The site on this Flavobacterium DUF695 domain-containing protein poses a mixed chemical problem. Aromatic side chains lie among acidic and basic ones, across both strands and loops, so a binder must cover greasy surface while satisfying charges and backbone hydrogen bonds. All structures and binding effects described here were predicted by computation, and none was measured in a laboratory.

Target sequence: MWFSKKHREPINPFSYHESGFSFNEEHINWNDIRRVIAFKEDLITVDCIYITIELETDEYFSIHEDTPWYDEFMKKLEENIQISQTWFSDVAFPPFERNETVIYDKSKITFNQ

Starting design, a 72-residue minibinder: QSIRERREERLRAVEDELKALLDDEDDFVEIGLTIDKPYINKKGKPAIRRYSFLINFRDGEFVLLGESARNQ

In the starting model, the binder's third strand paired with the target's backbone at Tyr60 and Ser62, while an acidic binder loop formed salt bridges with the target's Lys6 and Arg8. This design served as the first lead.

The swap I31L, in the binder's first strand, was predicted to diminish binding sharply. Ile31 had only grazed the target's Trp2 and Phe3, and with leucine the complex could not be modelled reliably. Such light contact hardly explains the loss, but isoleucine branches at its beta carbon, which suits strands, so it may have supported the binder's own fold.

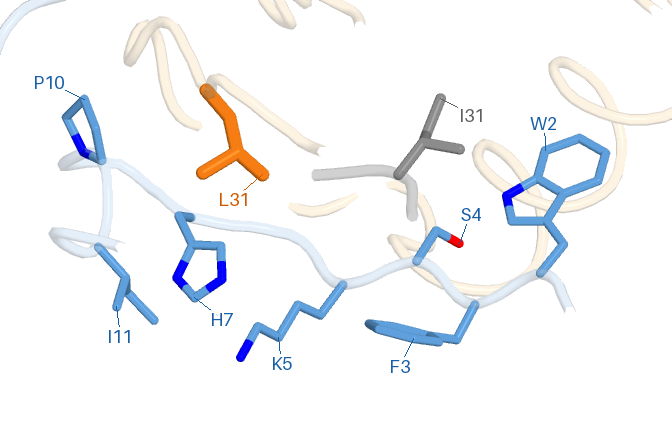
I31L near the target's Trp2 and Phe3, with the variant laid onto the earlier pose, the old side chain gray, the new one orange and target residues blue. In every panel, a dashed line is a polar contact in that particular model; the text follows the consensus of the predictions, so the two can differ.

L21R, in the binder's helix, was level with the current lead by the score. Leu21 had made a backbone hydrogen bond to the target's Lys6, whereas arginine only brushed Lys5. The pose shifted, bringing the binder's Arg7 against the target's Tyr50 but also placing like charges close together, so gains and losses may have cancelled.

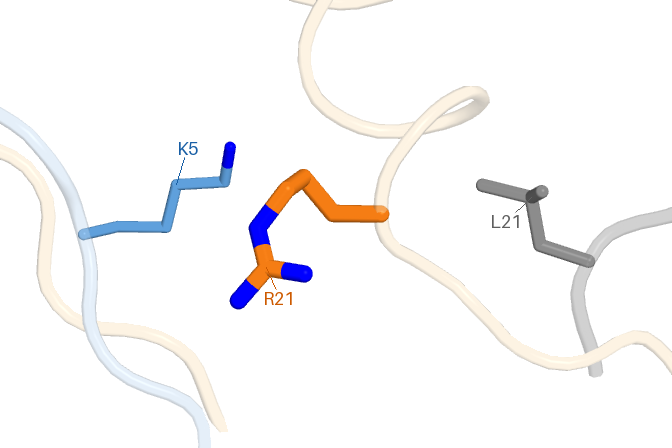
L21R beside the target's Lys5, with the old binder laid onto the new pose.

With S52D, in the second strand, the predicted effect was neutral. Ser52 had hydrogen-bonded to the target's Glu26, while aspartate, a poor partner for another acid, found no lasting contact. Either that bond mattered little, or new contacts between the binder's Arg49 and the target's Asp58 made up for it.

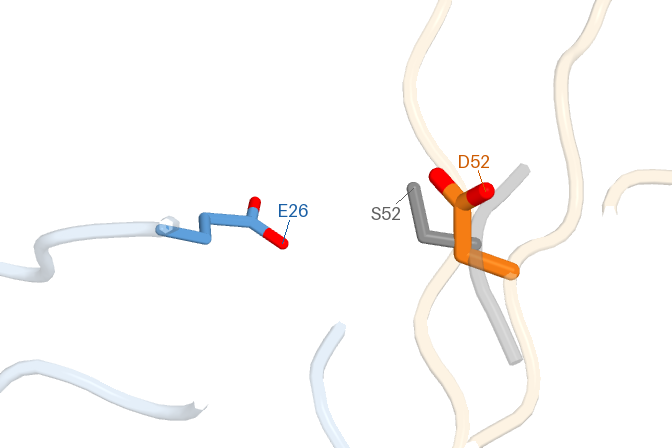
S52D with the target's Glu26.

G66A, in the third strand, was predicted to stabilize the complex greatly. Glycine had made only glancing contact with the target's Phe23 and Ser62, but alanine's methyl group nestled against Phe23, Phe61 and Ile63. It probably filled a small hydrophobic hollow, and alanine also makes a strand less flexible than glycine does. The pose shifted too, bringing the binder's Ile3 and Arg4 against the target's Phe39 and Glu41, respectively. This variant became the current lead.

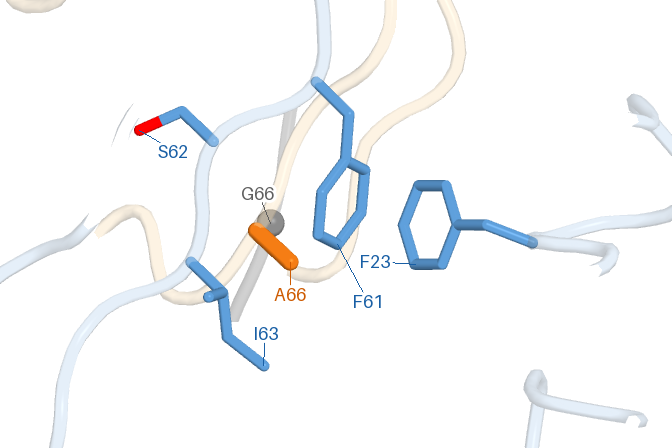
G66A among the target's Phe23, Phe61, Ser62 and Ile63.

Made on that lead, S52N left predicted binding essentially unchanged. Ser52 now rested against the target's Phe23, and asparagine kept that contact while also reaching Asn24. Meanwhile the binder's Phe53 lost a backbone hydrogen bond to that same target asparagine. Position 52 seemed to accept small polar residues without much preference.

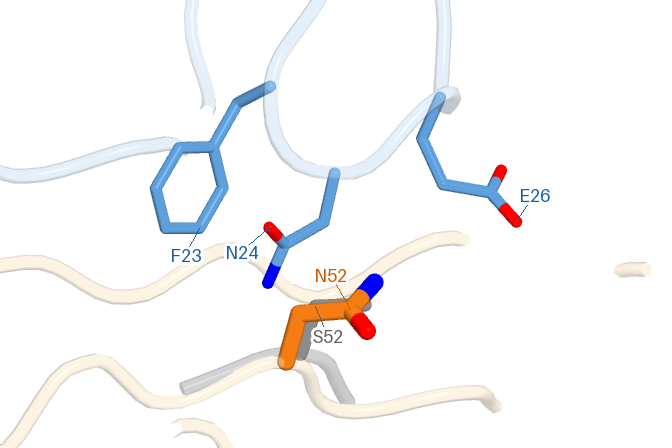
S52N near the target's Phe23, Asn24 and Glu26.

The I31V variant was expected to bind about as well as the current lead. Valine lost the contact that Ile31 by then made with the target's Phe3, and neighbouring backbone bonds to the target's Trp2 and Ser4 also went. Unlike leucine, valine keeps the beta branch, which fits the idea that strand preference mattered here, although the two swaps were made on different leads.

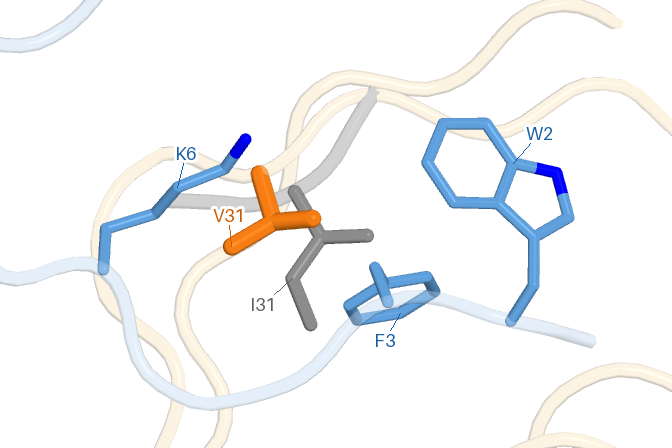
I31V near the target's Trp2, Phe3 and Lys6.

R6I, in the helix, was superior by the score and was carried forward alongside G66A. Neither arginine nor isoleucine held a persistent contact with the target, so the effect was presumably indirect. Elsewhere, the binder's Glu30 gained a hydrogen bond to the backbone of the target's Ile11, while the binder's Arg4 lost its salt bridge to the target's Glu41. These changes do not clearly account for the gain.

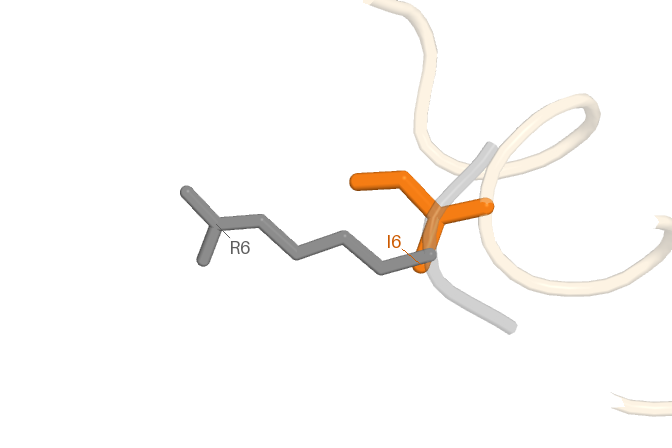
R6I, with the old binder laid onto the new pose and no target residue close enough to be drawn.

For N71K, at the end of the third strand, the predicted effect was strongly negative. Asn71 had hydrogen-bonded to the target's Asp58. Lysine bonded to the backbone of the target's Thr57 instead and stayed against Glu59, but the binder's Arg70 lost its packing with that glutamate. A positive charge might seem ideal beside these acids, yet no new salt bridge formed, and the short amide apparently fitted better.

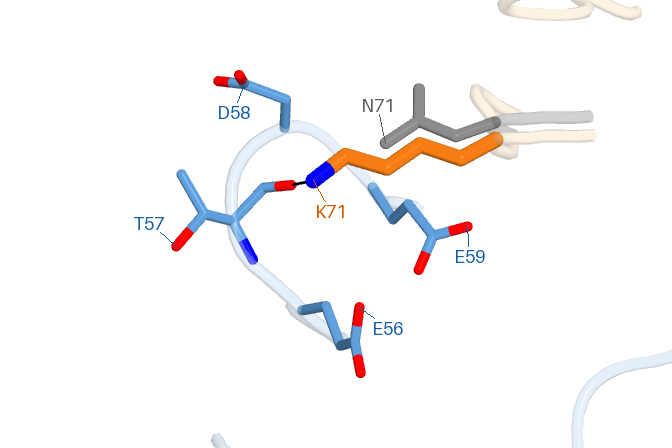
N71K near the target's Glu56, Thr57, Asp58 and Glu59.

E17V, in the helix, was expected to give a weaker binder. Glu17 had lain against the target's Trp2, and the shorter valine made no sustained contact. The binder's Leu54 also came away from the target's Phe23. Lost reach and valine's poor fit in helices could both have contributed.

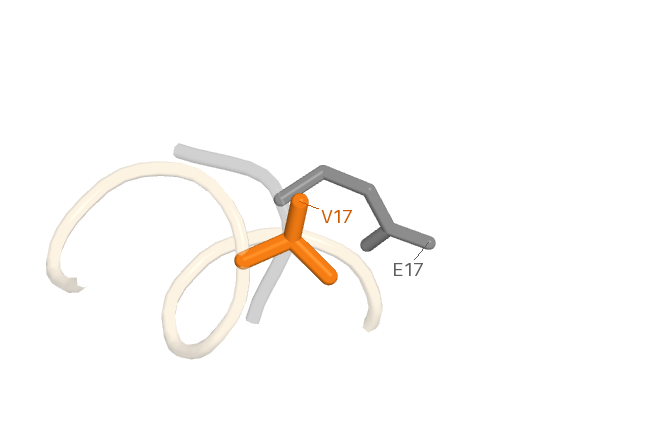
E17V, with the old binder laid onto the new pose and no target residue near enough to be shown.

D26N, in the acidic loop, was predicted to destabilize the complex. In the current lead, Asp26 formed salt bridges with the target's Lys6 and Arg8, whereas asparagine merely skimmed Lys6. Since the two side chains are nearly the same shape, the negative charge was probably what suited this basic stretch.

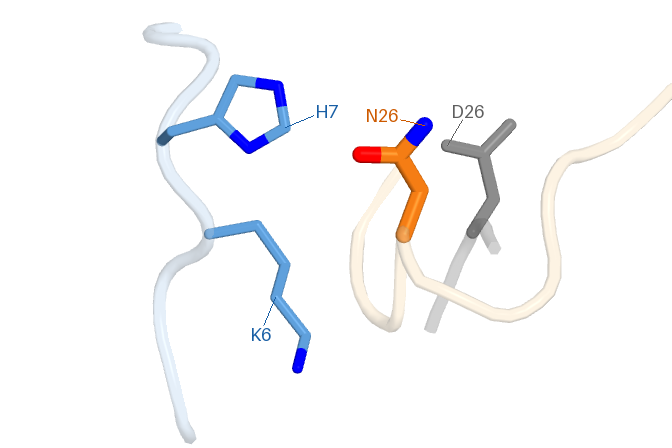
D26N beside the target's Lys6 and His7, with the old binder laid onto the new pose.

The N71L variant was inferior by the score. Leucine preserved the backbone bond and side-chain contact with the target's Glu59, but it has no polar group to offer the target's Asp58. Both replacements at position 71 gave up that hydrogen bond, which suggests it was useful, though it does not explain why lysine cost more.

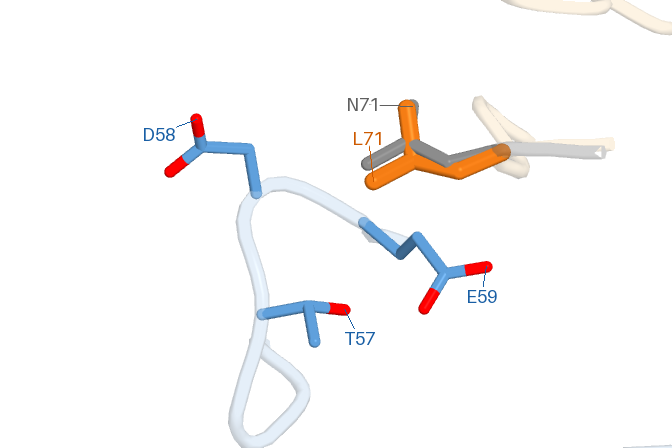
N71L near the target's Thr57, Asp58 and Glu59.

D36V, in the first strand, was predicted to diminish binding severely. Asp36 had shared a backbone hydrogen bond with the target's Met1, and valine kept no regular contact. Further away, the binder's Ser52 and Leu54 lost their holds on the target's Asn24 and Phe23. Valine has the same backbone groups as aspartate, so the side chain may have acted by setting the local conformation.

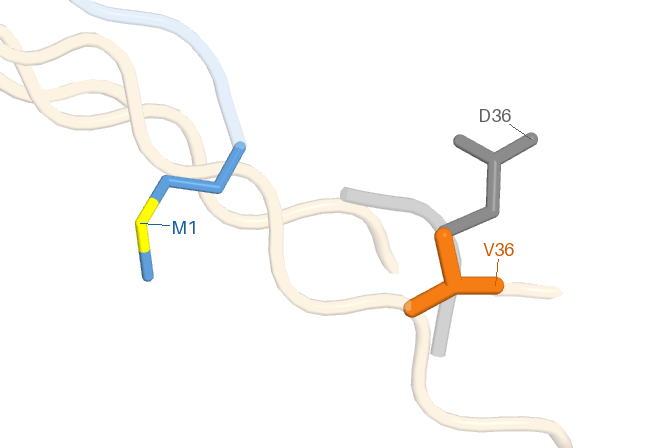
D36V with the target's Met1.

The predicted effect of F28P, in the binder's loop, was negative. Phe28 had spread across the target's Arg8, Glu9 and Pro10. Proline met the target's Lys6 instead, through both its ring and a backbone bond. That was probably a poor trade for the broad aromatic surface, and proline's rigidity may also have reshaped the loop.

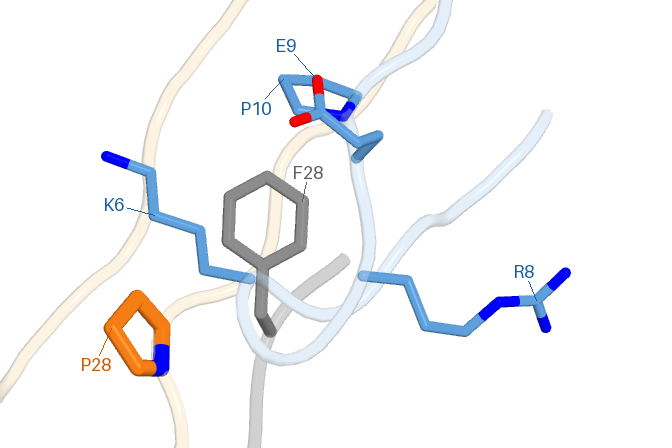
F28P near the target's Lys6, Arg8, Glu9 and Pro10.

With D36F, the design was expected to be a much weaker binder. As with valine, the backbone bond to the target's Met1 disappeared, along with the binder's Ser52 and Leu54 contacts to the target's Asn24 and Phe23. Two very different hydrophobic residues thus behaved alike, suggesting that aspartate's polarity or conformational preferences mattered more than size.

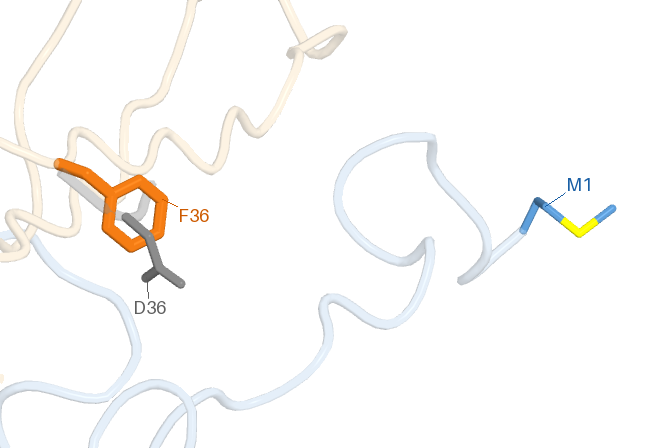
D36F with the target's Met1.

E30Y, in the first strand, was predicted to boost binding. Glu30 had touched the target's Pro10 and Ile11 and paired with the backbone of His7. Tyrosine paired with the target's Ser4 instead and set its ring against Trp2, Pro68 and Trp69, while the binder's Ser52 regained contact with the target's Phe23. Tryptophan and proline offer good surfaces for an aromatic ring, which plausibly outweighed the lost contacts. The swap joined G66A and R6I in the current lead.

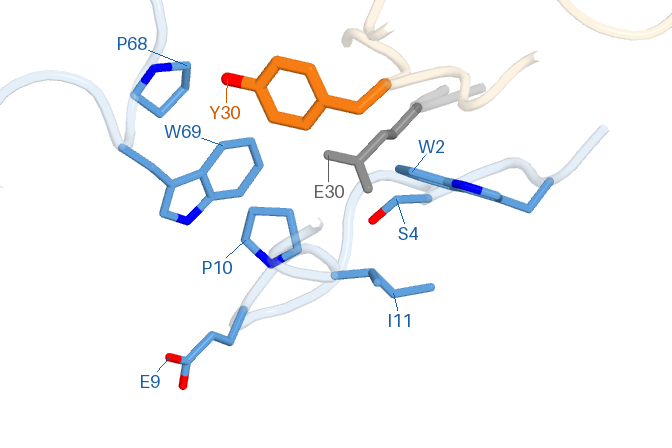
E30Y with the target's Trp2, Ser4, Glu9, Pro10, Ile11, Pro68 and Trp69.

Next door, V29I made no appreciable difference by the score and was not kept. Both of these beta-branched residues leaned on the target's Phe3. The extra carbon found no new partner, and the binder's Tyr30 lost touch with the target's Trp69.

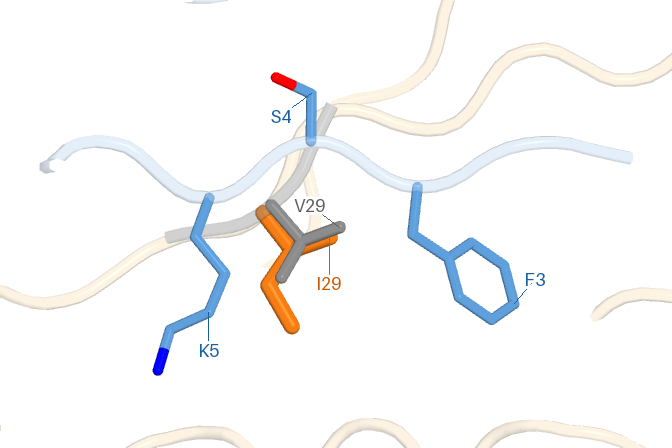
V29I near the target's Phe3, Ser4 and Lys5.

The best design overall combined G66A, R6I and E30Y. It was far superior to the starting design by the score, and its interface was predicted with confidence.

Final design: QSIREIREERLRAVEDELKALLDDEDDFVYIGLTIDKPYINKKGKPAIRRYSFLINFRDGEFVLLAESARNQ

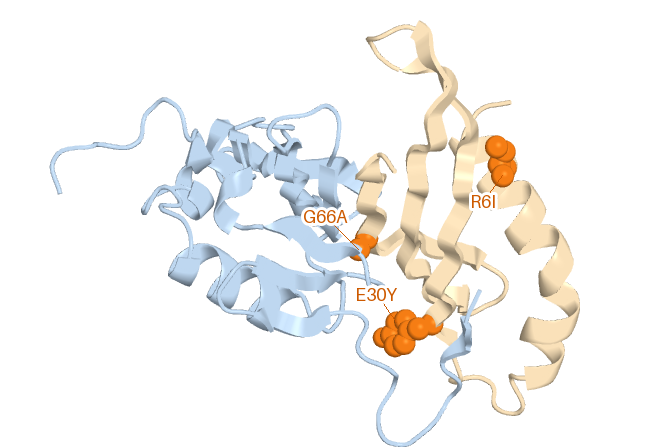
The whole final complex, with the target pale blue, the binder pale orange and the side chains that differ from the start as orange spheres.

Taken together, the predictions favored hydrophobic packing anchored by backbone pairing. The binder's third strand, from Leu65 to Asn71, carried much of the interface, with alanine preferred over glycine at 66 to meet the target's Phe23, Phe61 and Ile63. The first strand paired with the target's Trp2 and Ser4, and did best with tyrosine at 30 against the target's Trp2, Pro68 and Trp69. Beta-branched residues suited binder positions 29 and 31, near the target's Phe3, and the binder's Leu54 touched both aromatic groups.

Around this core, the models favored a short amide at binder position 71 for the target's Asp58, arginines at 49, 50 and 70 paired with target acids, and an acidic loop facing the target's Lys6. Binder positions 21 and 52 tolerated the swaps tried, and isoleucine at 6 helped for unclear reasons. The binder's Glu17, Asp26, Phe28 and Asp36 appeared worth keeping, although their contacts were seen in an earlier lead and not in the final model. The predictions argued against leucine at 31, hydrophobic residues at 36, lysine or leucine at 71, proline at 28, valine at 17 and removal of the charge at 26.